# Designing a minibinder for a bacterial HTH arsR-type domain-containing protein

Target sequence: MQIRSDDRQTRDAEIAALAKALSHPARIRILRMLQAAPGCIGGEIVETIGLAQSTVSEHLRILKAAGVISGEIDGPRICYALTPAALAPLTDLISGLTPSPAGACCLPAAKDIA

Starting binder: SDEDDEEFEEAFAELSEKLLKLAKENGYDEVTKKTADDMAGQVMTMLDLTGEDTKAFIADDEKVLAALKKYVAAMQQ

Every structure and binding outcome here is a computer prediction, not a laboratory measurement.

## M46G

Q: M46, in the binder's second helix, rests against the target's K64 and I78. What happens with glycine there?

A: Binding is predicted to weaken greatly, and the model finds no reliable placement for the binder. Glycine probably leaves a hydrophobic patch uncovered and may loosen the helix. M46 stays.

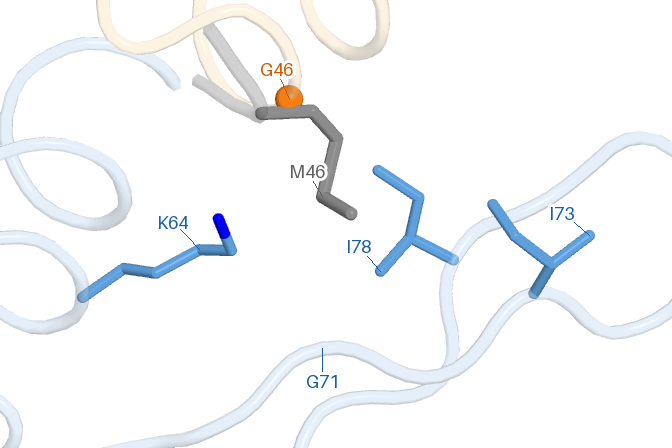
M46G near target K64, I73 and I78, with the old side chain gray, the new one orange and target residues blue. Here and below, any dashes link polar atoms that lie close in one sampled model; some don't hold up in repeat predictions, and the text doesn't count them.

## F8Y+E9D+F12L+D48W

Q: In the binder's first helix, F8 contacts target S54, S57 and E58, F12 contacts S54, and E9 grazes S54. The binder's loop residue D48 forms a salt bridge with R61. How does changing all four fare?

A: The variant is predicted to destabilize the complex severely and is dropped. Its position on the target is uncertain, and this result alone cannot single out a cause.

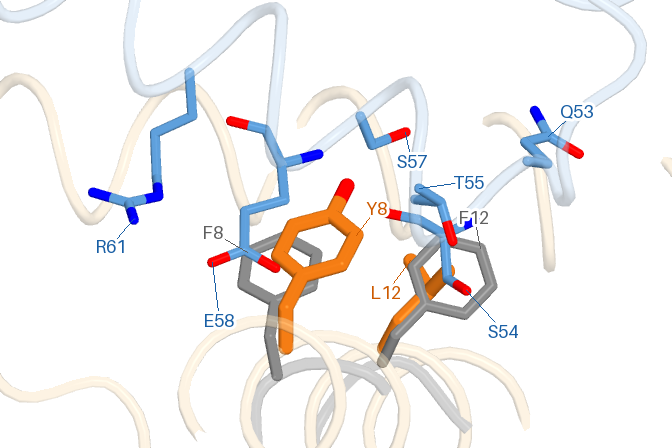
F8Y and F12L, laid onto the earlier design's pose, near target S54, S57 and E58.

## Q42E

Q: Binder Q42, in the second helix, hydrogen-bonds to the backbone of target P76 and lies against I78. What does glutamate do?

A: It is predicted to weaken binding sharply, leaving no dependable pose. Glutamine's amide can donate a hydrogen bond to a backbone carbonyl, whereas charged glutamate cannot and is costly to bury. That likely explains the loss, and Q42 stays.

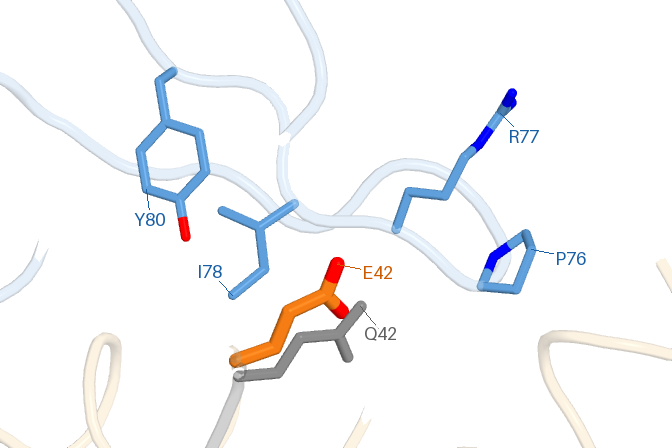
Q42E beside target P76, R77 and I78.

## D48W

Q: What if tryptophan alone replaces binder D48, the salt-bridge partner of target R61?

A: A large destabilization of the complex is predicted, with no clear docking arrangement. A bulky ring probably fits poorly where a small polar group met the arginine. This change could by itself account for the earlier four-change result, and it is discarded.

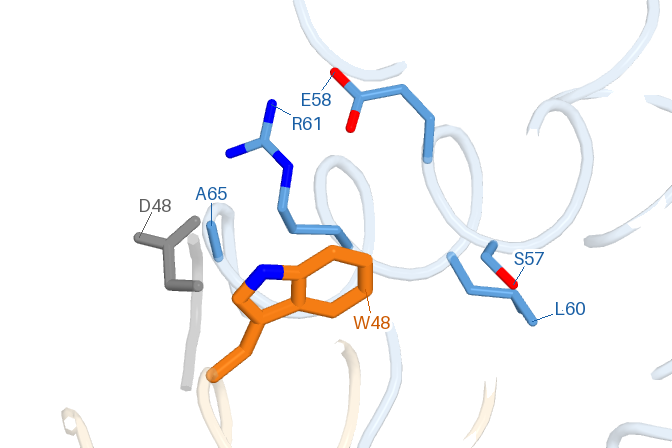
D48W near target E58, R61 and A65.

## T45V

Q: Binder T45, in the second helix, hydrogen-bonds to the backbone of target S57 and touches L60, R61 and Y80. What follows from swapping its hydroxyl for a methyl?

A: T45V is predicted to strengthen binding greatly and becomes the best design so far. Valine loses the hydrogen bond but contacts the same residues, while binder M46 now also reaches target I73. This pocket between the target's helix and strand seems to prefer a nonpolar occupant.

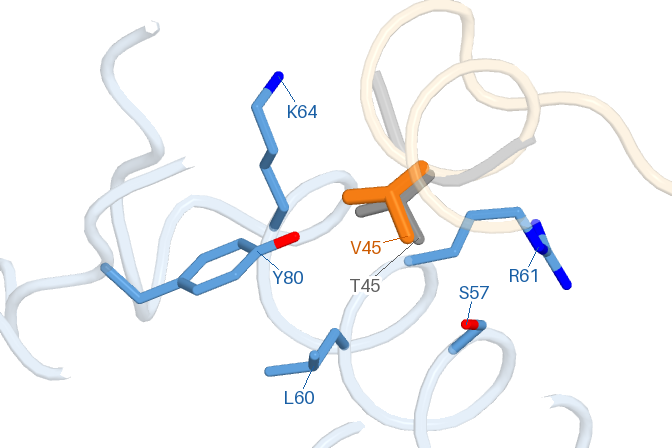
T45V among target S57, L60, R61 and Y80.

## M46F

Q: Binder M46 now lies against target K64, I73 and I78. How does phenylalanine compare?

A: Predicted binding is much weaker, so methionine remains. The ring keeps I73 and I78 but loses K64. Taken with the glycine result, this suggests a need for a long, flexible hydrophobic side chain.

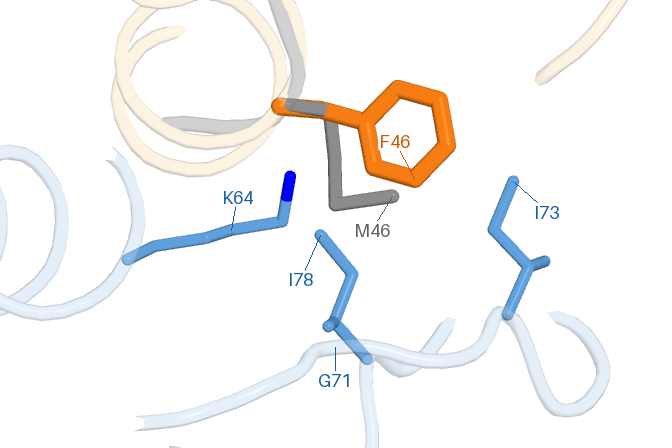
M46F beside target K64, I73 and I78.

## F8R

Q: In the best design so far, binder F8 sits against target S57 and E58. What does arginine do here?

A: It is predicted to weaken binding and is not kept. R8 touches E58 without forming a salt bridge and hydrogen-bonds to the S54 backbone, but leaves S57. Binder V45 also loses target R61. Gains elsewhere, including a hydrogen bond from binder Q42 to the target's I78 backbone, apparently cannot make up for the missing ring.

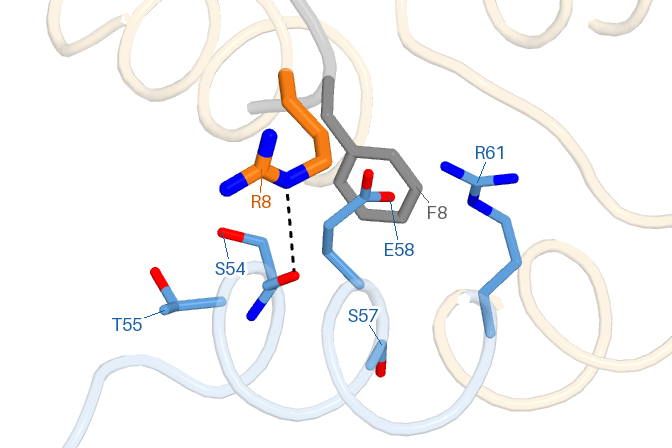
F8R near target S54, S57 and E58.

## Y71W

Q: Y71, in the binder's fourth helix, leans on target P76 and hydrogen-bonds to its backbone. What happens with tryptophan?

A: The change is predicted to destabilize the complex, so Y71 stays. Tryptophan still meets the proline but loses the hydrogen bond, a likely cause even though binder E9 gains one to target S54.

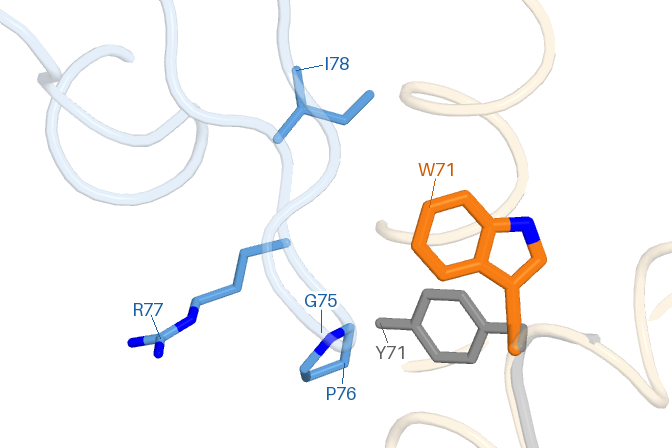
Y71W beside target G75, P76 and R77.

## F12Y

Q: Binder F12 covers target Q53 and S54. What does an added hydroxyl do?

A: Predicted binding is essentially unchanged, and F12 is retained. Tyrosine keeps S54, loses Q53 and makes no hydrogen bond to the target, so the hydroxyl seems to add little.

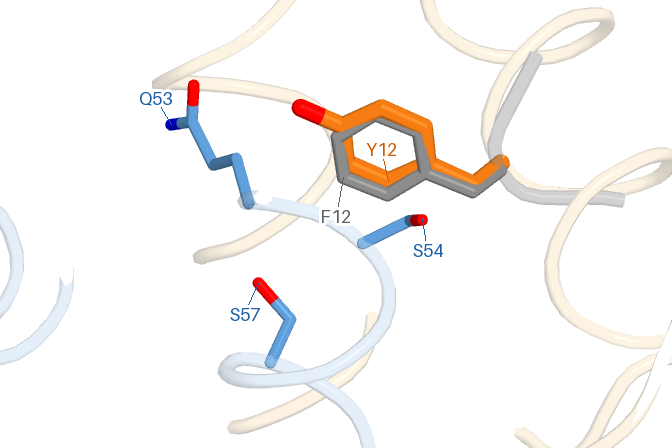
F12Y near target Q53, S54 and S57.

## F8Y

Q: What does the same substitution do at binder F8, against target S57 and E58?

A: This variant is predicted to strengthen binding and becomes the best design so far. Y8 keeps both contacts and hydrogen-bonds to S57, which also gains a contact with binder F12 and a hydrogen bond with the backbone of binder G41. Here the hydroxyl finds a partner while the ring stays in contact, which probably explains the gain.

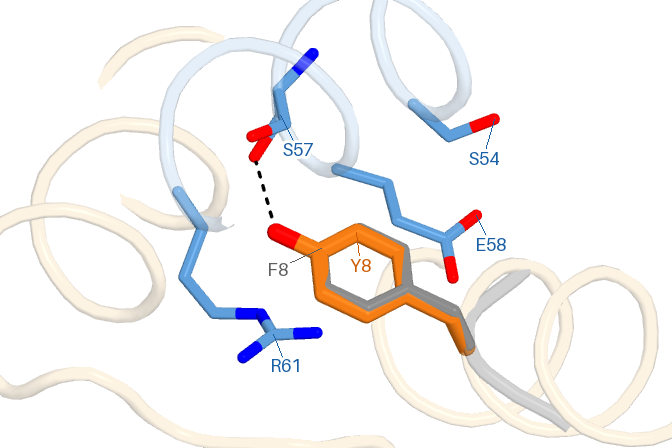
F8Y beside target S54, S57 and E58.

## L49R

Q: The binder's loop residue L49 only brushes target R61. How does arginine fare?

A: It is predicted to destabilize the complex greatly, and the binder can no longer be placed with confidence. Leucine's slight contact does not explain so large a loss, though repulsion from target R61 and K64 might. L49 stays.

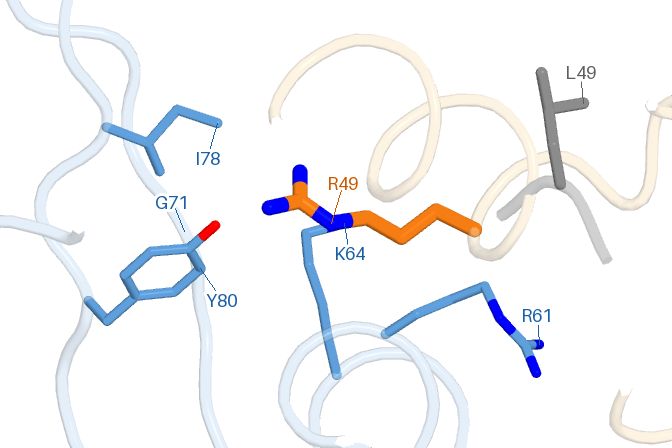
L49R, laid onto the earlier design's pose, near target R61, K64 and Y80.

## Y8W+F12M+D38N+M44Q

Q: Binder Y8 hydrogen-bonds to target S57 and touches E58, while F12 covers Q53, S54 and S57. In the binder's second helix, D38 hydrogen-bonds to Q53 and M44 skims S57 and R61. What if all four change?

A: Binding is predicted to weaken drastically, with no trustworthy pose, and the variant is set aside. It removes the tyrosine hydroxyl, a ring and a charge together, so their separate effects are unknown.

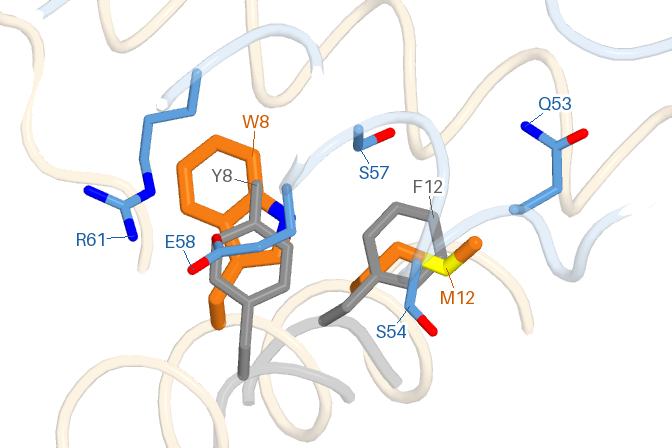
Y8W and F12M near target Q53, S54, S57 and E58.

## D37V+D38S+V45F+L49Y

Q: Binder D38 hydrogen-bonds to target Q53, which its neighbour D37 grazes. Binder V45 fills the pocket at S57, L60, R61 and Y80, and L49 brushes R61. What does this combination do?

A: It is predicted to destabilize the complex severely and is not carried forward. No convincing pose emerges. Phenylalanine may overfill the pocket and serine may not reach Q53, but neither change is tested alone.

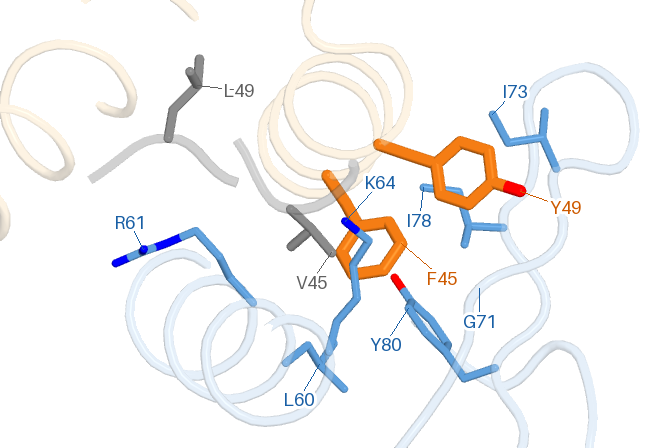
V45F and L49Y near target L60, R61, K64 and Y80.

## F12S

Q: Binder F12 spans target Q53, S54 and S57. What happens with a small, polar serine?

A: Much weaker binding is predicted, so F12 stays. Serine hardly reaches S54, binder V45 loses target L60, and binder Y71 loses its hydrogen bond to P76, although Q42 gains one to the I78 backbone. Since tyrosine is tolerated here, a large ring probably helps seat the whole binder.

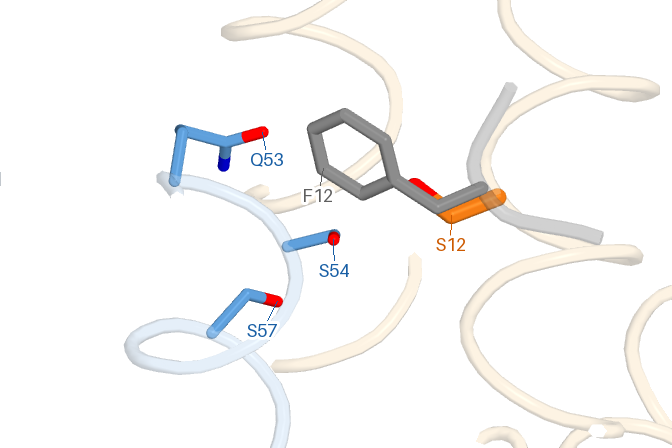
F12S near target Q53, S54 and S57.

## E9A

Q: Binder E9 makes only glancing contact with target S54 and T55. What does alanine do?

A: E9A is predicted to stabilize the complex and joins the best design so far. Alanine merely grazes S54, so the contacts do not explain the gain. It may steady the binder's helix or remove an unhelpful charge near target E58.

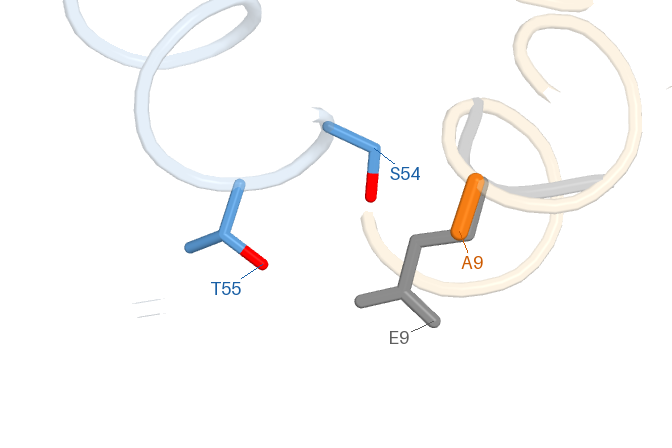
E9A beside target S54 and T55.

## V45A

Q: Binder V45 contacts target S57, L60, R61 and Y80. What follows from shortening it to alanine?

A: The change is predicted to weaken binding greatly, and valine is kept. Alanine reaches only R61, while binder Y8 trades a contact with S54 for one with R61. Nonpolar character seems insufficient without the bulk to fill the pocket.

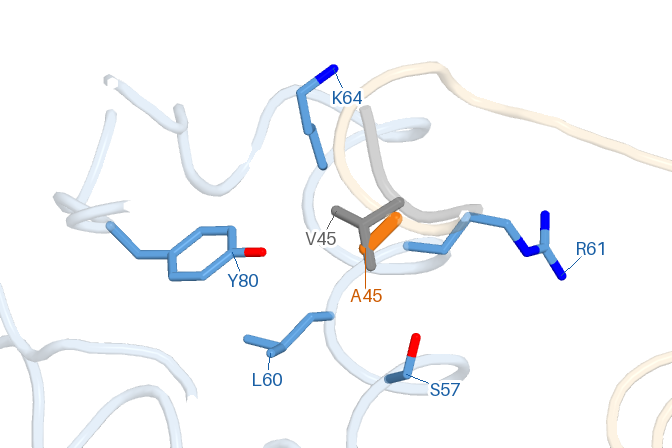
V45A among target S57, L60, R61 and Y80.

## D5A+V45I+D48N+F57Y

Q: Binder D5, in the first helix, sits near the like-charged target E58. Binder V45 occupies the pocket and D48 pairs with target R61, while F57, in the binder's third helix, has no lasting target contact. How do these changes fare together?

A: They are predicted to strengthen binding, and all four enter the best design so far. A5 removes the like-charge pairing, I45 keeps valine's partners, N48 hydrogen-bonds to R61, and Y57 stays off the interface. Binder Q42 gains target I73, while G41 loses its hydrogen bond to target S57. Less repulsion and a fuller pocket are plausible reasons, but no single change can be credited.

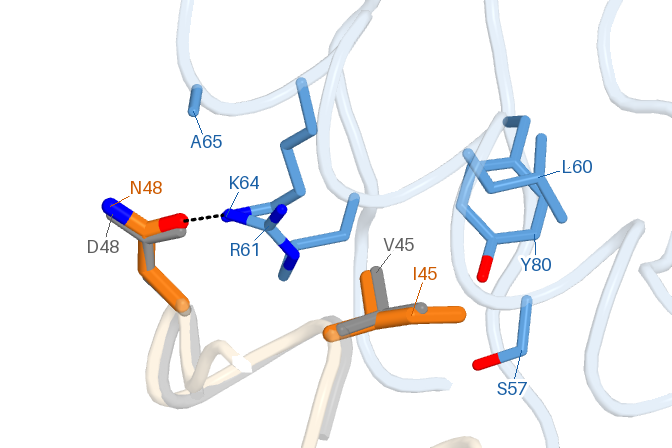
V45I and D48N near target S57, L60, R61 and Y80.

## A74K

Q: A74, in the binder's fourth helix, touches G75 in the target's loop. What does lysine do?

A: Predicted binding stays about the same, and alanine remains. Lysine keeps the G75 contact and finds no new partner, perhaps because its charged end points into solvent.

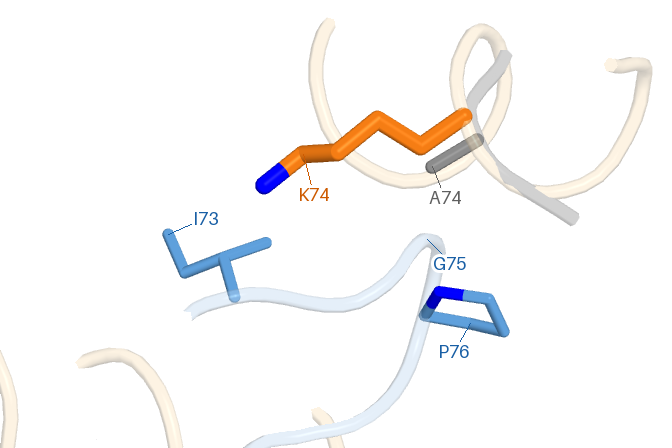
A74K near target I73, G75 and P76.

## The resulting design

The best design overall differs from the start by D5A+F8Y+E9A+T45I+D48N+F57Y. It is predicted to bind much more strongly, with a confidently modelled interface.

Final binder: SDEDAEEYAEAFAELSEKLLKLAKENGYDEVTKKTADDMAGQVMIMLNLTGEDTKAYIADDEKVLAALKKYVAAMQQ

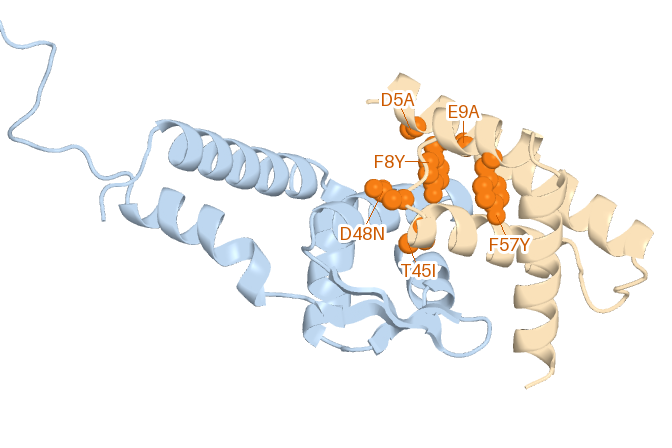
The final complex, with the target pale blue, the binder pale orange and side chains that differ from the start as orange spheres.

## What this target wants from a binder

The predictions favor a branched, nonpolar side chain at binder position 45, either valine or isoleucine, in the pocket formed by target S57, L60, R61 and Y80. Beside it, they favor flexible M46 across target K64, I73 and I78.

Along the target's helix, they favor binder rings: tyrosine at 8, hydrogen-bonded to S57, and phenylalanine or tyrosine at 12. Binder D38 keeps a hydrogen bond to target Q53, though it is never changed alone. A small polar residue at 48 suits target R61, and the salt bridge appears dispensable. At the target's loop, the predictions favor binder Q42 and Y71, both hydrogen-bonded to the P76 backbone.

They disfavor shrinking binder positions 12, 45 or 46, and placing phenylalanine at 46, tryptophan at 48 or 71, glutamate at 42, or arginine at 8 or 49. At the binder's edges, position 74 tolerates lysine, while alanine is favored over an acidic residue at 9 and possibly at 5.